# Fitting a nanobody to TmoT, replacement by replacement

A protein surface that mixes nonpolar side chains with exposed polar groups poses a double problem: a binder must cover the former while giving the latter hydrogen-bond partners as good as the water it displaces. The site studied here, a patch of helices and loops on the response regulator TmoT from Burkholderiaceae, was such a surface.

Target sequence: MDTSHIVSIVDDDDAVRLATASLVRSFGWDVNDFASAEAFLNSGRVDQTSFLISDIRMPGMSGIELHDCLLKQGHAPPTIFITAFPTAVLHAQTQAQGALALLEKPVDANVIAHWLTTALGSP

Starting nanobody: QVQLVESGGGLVQAGGSLRLSCAASESLSRFLRFGWFRQAPGPEREFVATIFIRVDTTYYRNSVKGRFTISRDNAKNTVYLQMNNMKPEDTAVYYCAARRRGGGYSVSAYTYWGQGTQVTVSS

Residues are numbered sequentially along each chain, not by an antibody scheme. All structures and effects were computed, and none was confirmed by experiment.

Initially, the binder's CDR2 loop set Phe52 against target Pro78, Arg54 against Ala119, Leu120 and Gly121, and Val55 against Leu100, Thr118 and Ala119. In CDR3, Arg101 met target Asp2 and His5, while Tyr105 lay against His75 and hydrogen-bonded through its backbone to Asp47. Each mutant was built from, and compared with, the best design so far, called the template.

## R54Y/R99H/R101K

The predicted affinity conferred by R54Y/R99H/R101K trailed the template's by a wide margin. Binder Arg54 and Arg101 had both rested on the target, whereas Arg99 in CDR3 had no consistent contact. The mutant could not be placed reliably, and no single replacement could be blamed.

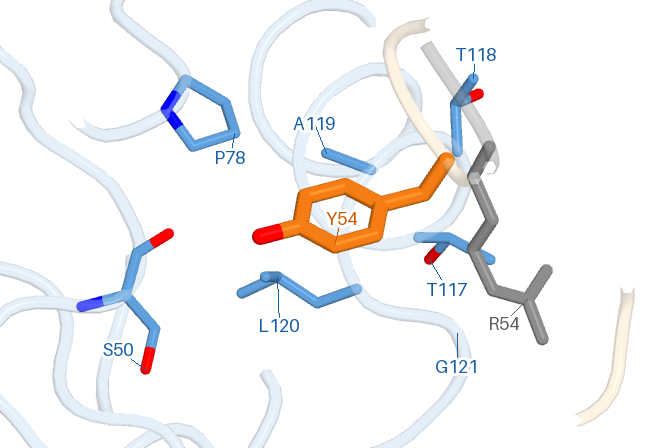
R54Y near target Thr118 to Gly121, with the mutant laid onto the template's pose; the old side chain is gray, the new one orange and the target's residues blue. Throughout, dashed lines are the polar contacts of just the one model drawn; only those that persist from model to model count as bonds in the text.

## R54H

The R54H mutation severely compromised predicted affinity. Alone, it left the binding mode uncertain. Arginine's long, flexible chain had lain along target Ala119 to Gly121, at a helix end, and a short, rigid histidine probably could not cover the same stretch.

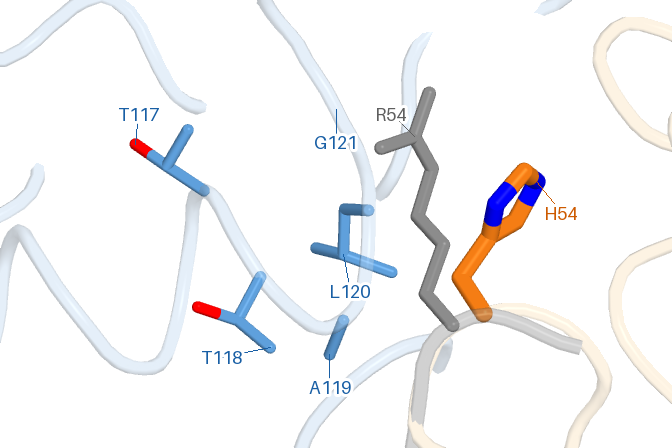
R54H beside target Thr117 to Gly121.

## G104S

In our computational screen, G104S was predicted to weaken binding. Gly104 in CDR3 had grazed target Asp47, but the serine brushed Asp2 and Thr3 as the binder moved. New contacts, from binder Phe47 to target Gly74 and binder Tyr59 to target His67, did not compensate.

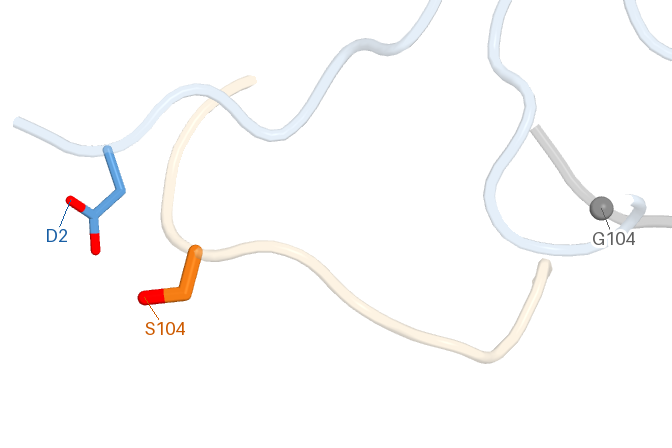
G104S near target Asp2, with the template laid onto the mutant's pose.

## G104N

Swapping in G104N gave a weaker predicted binder. The binder again moved, gaining the same contacts as with serine. Two different side chains behaving alike suggested that the loop needed glycine's small size or backbone freedom here.

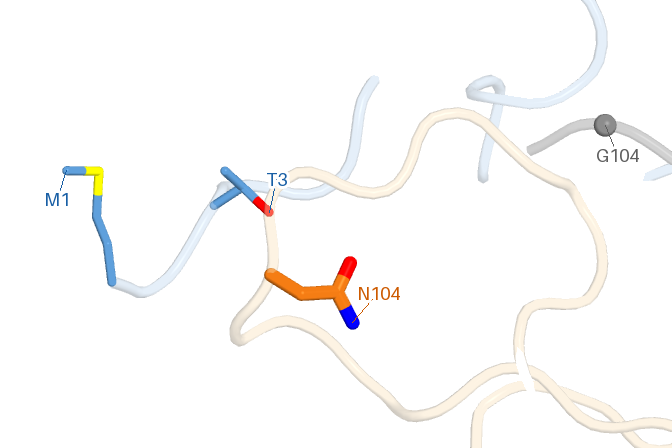
G104N near target Met1 and Thr3, with the template laid onto the mutant's pose.

## T57V

The predicted affinity class for T57V was essentially unaltered. Threonine and valine, similar in shape, both only skimmed target Gly98 and Leu100, so the hydroxyl at this CDR2 position apparently mattered little. The template kept Thr57.

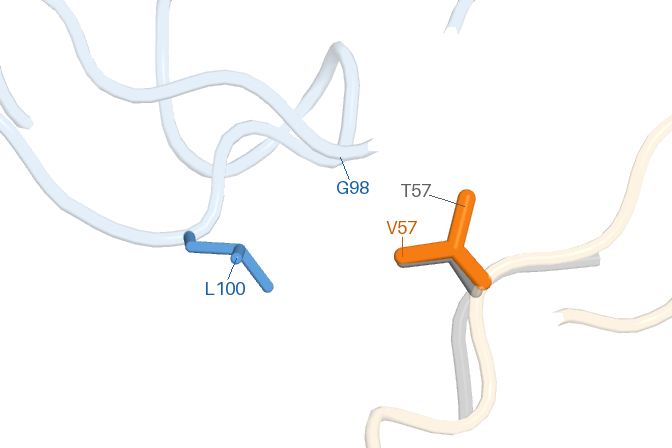
T57V beside target Gly98 and Leu100.

## F52Y

When F52Y was applied, predicted binding went up. The ring still lay against target Pro78, a good partner for aromatic faces. The new hydroxyl showed no hydrogen bond of its own, but binder Gly102 gained a backbone-to-backbone bond with target Thr3, so the benefit may have been indirect. This mutant became the template.

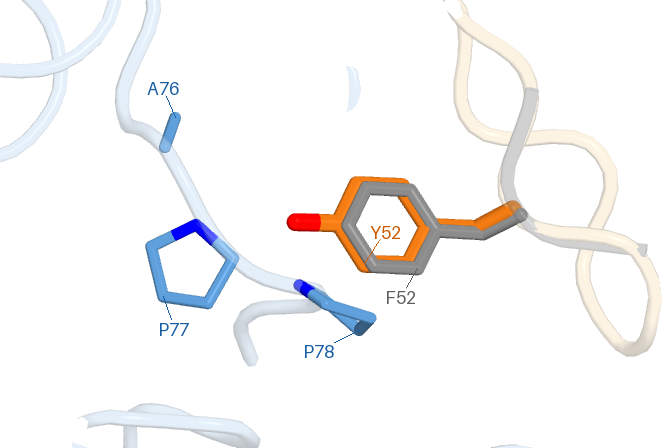
F52Y beside target Ala76, Pro77 and Pro78.

## G102A

The computed affinity conferred by G102A fell far below the template's. The backbone of Gly102 in CDR3 had hydrogen-bonded to target Thr3, His5 and Ser50, whereas the mutant had no dependable placement. Even a methyl group probably crowded this close approach or disfavored the loop's shape.

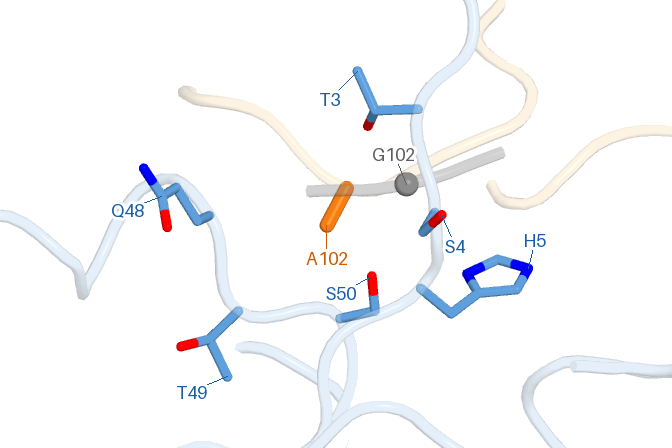
G102A near target Thr3, His5 and Ser50, with the mutant laid onto the template's pose.

## R54K/T57I/Y105K

The R54K/T57I/Y105K mutation sharply compromised predicted affinity and left no credible complex. Binder Thr57 had been peripheral, but Arg54 had covered target Thr118 to Gly121, and Tyr105 had nestled against Val46, Asp47, His75 and Pro77. Lysine may have been a poor substitute at either position, though the effects could not be separated.

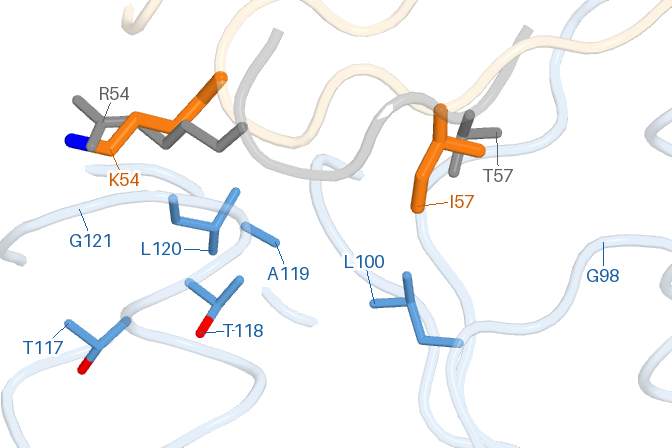
R54K and T57I near target Gly98, Leu100 and Thr117 to Gly121.

## Y105I

In the screen, Y105I was predicted to weaken binding. Besides its broad packing, binder Tyr105 had hydrogen-bonded to target Asp47 and the backbone of Thr49. Isoleucine, shorter and without a hydroxyl, kept only His75, through packing and a backbone hydrogen bond. It apparently could not fill the tyrosine's place in this pose.

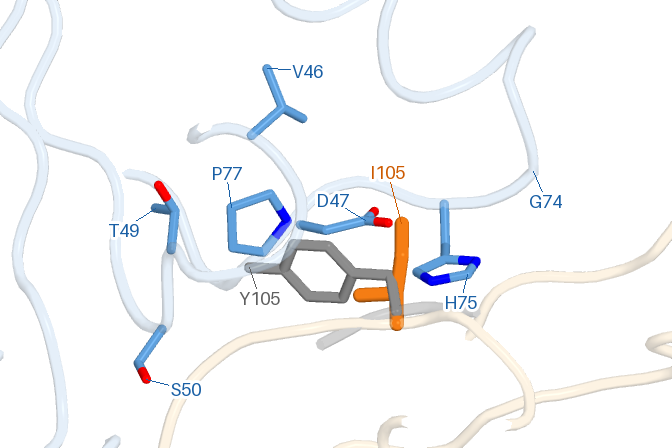
Y105I near target Val46, Asp47, Thr49, His75 and Pro77.

## S29L/G103S/A109S

Swapping in S29L/G103S/A109S produced a stronger predicted binder, which became the template. In CDR3, Gly103 had offered a backbone hydrogen bond to target Ser50. Ser103 instead bonded through its side chain to the backbone of Val46 and Thr49, paired backbone-to-backbone with Asp47 and Thr49, and sat against Pro77. Binder positions 29 and 109 had no consistent contact before or after, making Ser103 the likeliest contributor, though it was not tested alone.

The binder also settled differently. Its Leu32 reached target Ser50, Tyr52 bonded to the backbone of Ala76, and Tyr105 met Gly74. Meanwhile, binder Arg99, Arg100 and Arg101 lost contacts with target Thr3, Asp2 and Ser122, respectively.

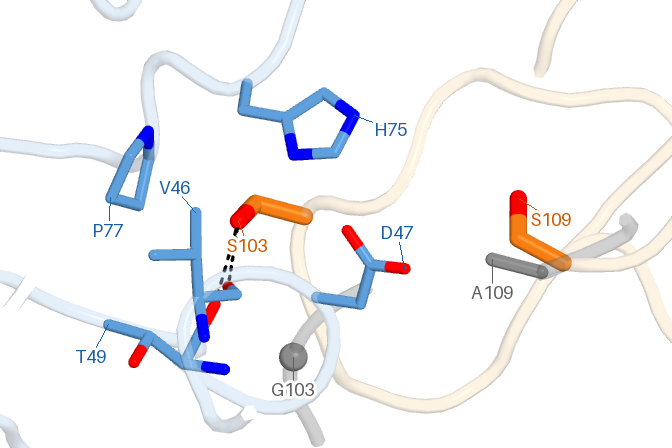
G103S and A109S near target Val46, Asp47, Thr49, His75 and Pro77, with the template laid onto the mutant's pose.

## Y105I on the Ser103 template

The predicted affinity class for Y105I was now improved, and the replacement was carried forward. With Ser103 occupying its former site, binder Tyr105 had been lying along target Gln73 to His75, bonded to the Gln73 backbone. Isoleucine touched only Gly74, and binder Arg54 lost target Thr118, but Arg33 in CDR1 gained a hydrogen bond to the Gly74 backbone. Perhaps the smaller side chain made room for it. The same replacement could thus have opposite effects in different poses.

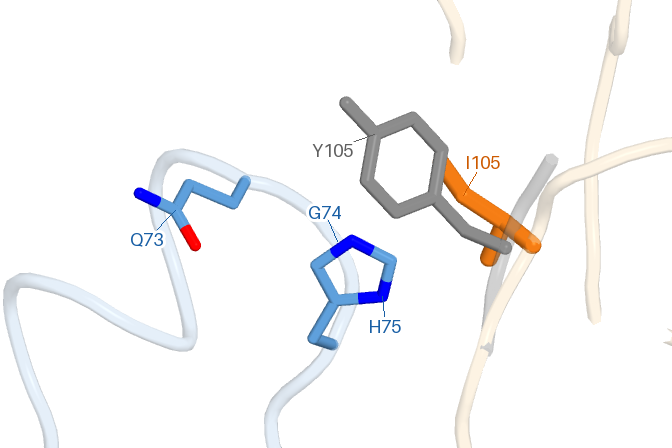
Y105I beside target Gln73, Gly74 and His75.

## R33I/Y52P/R101I/I105L

When R33I/Y52P/R101I/I105L was applied, predicted binding dropped steeply, and no trustworthy arrangement emerged. All the replaced residues had touched the target: Arg33 and Ile105 at Gly74, Tyr52 at Ala76 to Pro78, and Arg101 at Thr3 and His5. Losing hydrogen-bond donors and an aromatic ring plausibly contributed, but the individual costs remained unknown.

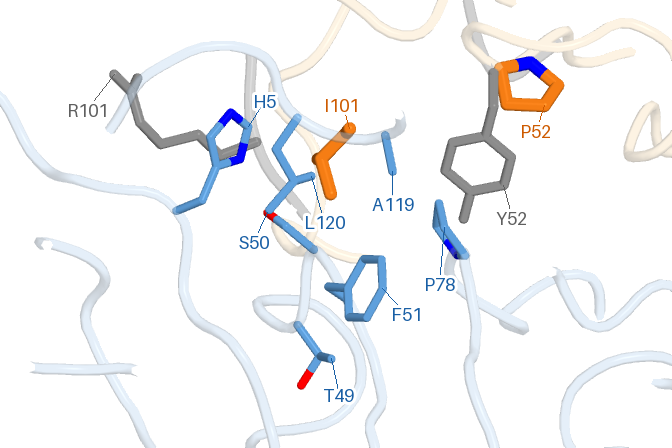
R101I and Y52P near target His5, Ser50 and Pro78, with the mutant laid onto the template's pose.

## R99H

The predicted affinity conferred by R99H lagged far behind the template's. Binder Arg99 had by now formed a salt bridge with target Asp47 and a hydrogen bond to its backbone. Histidine, shorter and mostly neutral, kept neither. Hydrogen bonds from binder Arg33 to target Gly74, Ser103 to His75 and Ser109 to Asp47 also disappeared, suggesting that the arginine supported a wider network. A new contact between binder Tyr59 and target His75 did not offset this.

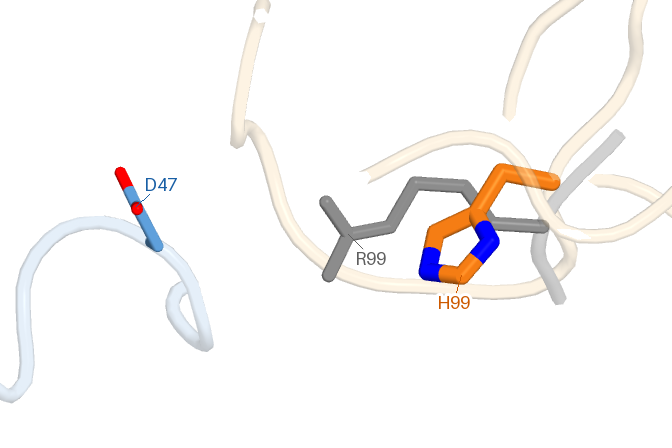
R99H beside target Asp47.

## S103R

The S103R mutation badly compromised predicted affinity. Binder Ser103 had been tucked against the backbone of target Val46, Asp47, Thr49 and His75. Arginine was probably too large for that niche, and the mutant found no convincing fit.

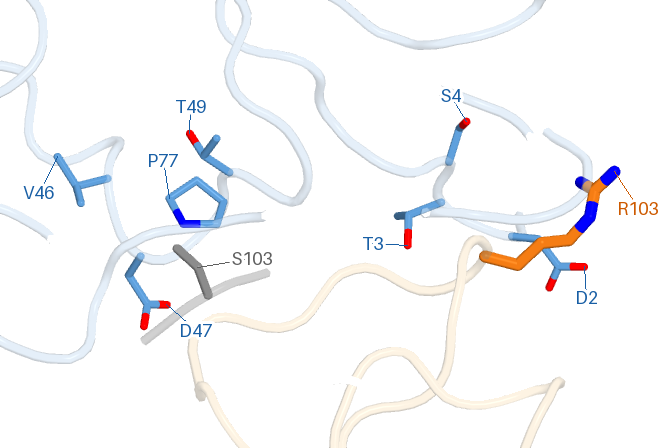
S103R near target Val46, Asp47, Thr49 and Pro77, with the mutant laid onto the template's pose.

## S106T

In the screen, S106T was predicted to leave binding about unchanged. Neither residue at this CDR3 position consistently touched the target, so the added methyl group seemed to have little to act on. The template stayed as it was.

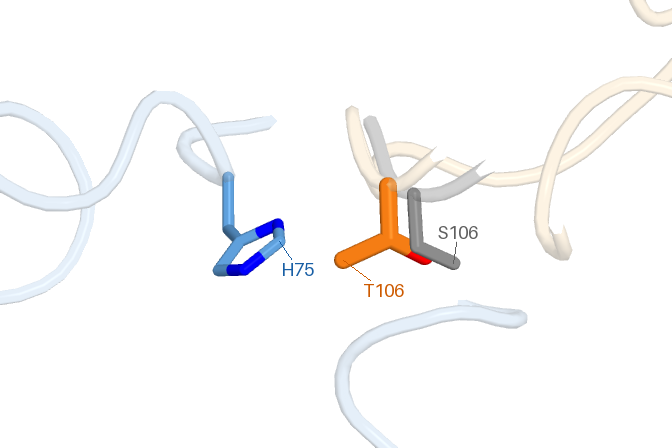
S106T near target His75.

## F34V/S106T/Y110F/T111K

Swapping in F34V/S106T/Y110F/T111K yielded a stronger predicted binder, and all four replacements were kept. Binder Thr106 now grazed target Asp47 and His75, and the backbone of Ile105 gained a hydrogen bond to His75. Position 34 in CDR1 and positions 110 and 111 in CDR3 still had no lasting target contact. Since S106T alone had been neutral, the others may have adjusted the loops, but the contacts did not fully explain the gain.

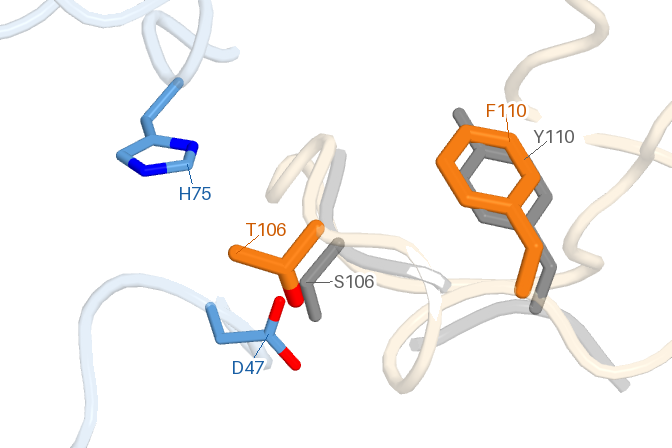
S106T and Y110F near target Asp47 and His75.

## The resulting nanobody

That last mutant was the best overall, with a confidently modelled interface and far better predicted binding than the start. It carried S29L/F34V/F52Y/G103S/Y105I/S106T/A109S/Y110F/T111K.

Final sequence: QVQLVESGGGLVQAGGSLRLSCAASESLLRFLRVGWFRQAPGPEREFVATIYIRVDTTYYRNSVKGRFTISRDNAKNTVYLQMNNMKPEDTAVYYCAARRRGSGITVSSFKYWGQGTQVTVSS

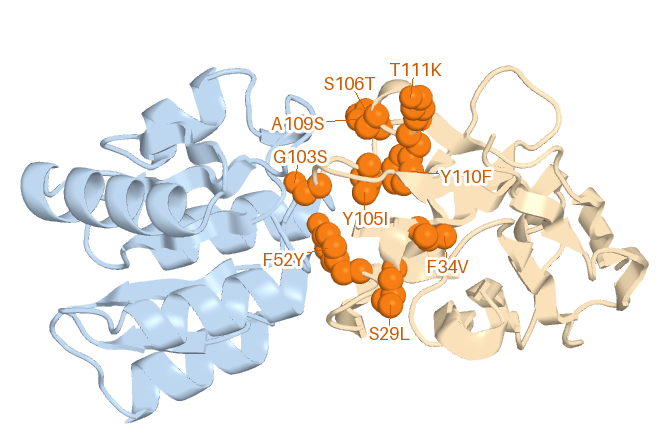
The whole final complex, with the target pale blue, the binder pale orange and the side chains that differ from the start as orange spheres.

## What TmoT asked of a binder

The predictions favored a compact CDR3 that hydrogen-bonded to exposed target backbone. That meant glycine at binder positions 102 and 104, and a small serine at 103 facing target Val46, Asp47, Thr49 and His75. Binder Arg99 paired with the charge of target Asp47, assisted by Ser109, while Arg101 covered target Thr3 to His5 and Arg33 bonded to Gly74. At binder position 105, isoleucine was preferred only after the pose had changed.

In CDR2, the predictions favored tyrosine at 52 against target Ala76 to Pro78 and a long arginine at 54 along Ala119 to Gly121. Val55, never varied, supplied nonpolar contact with target Leu100, Thr118 and Ala119.

They disfavored side chains at binder positions 102 and 104, bulk at 103, histidine at 54 or 99, and replacing several contacting residues at once. Conservative changes at the peripheral positions 57 and 106 made little difference on their own.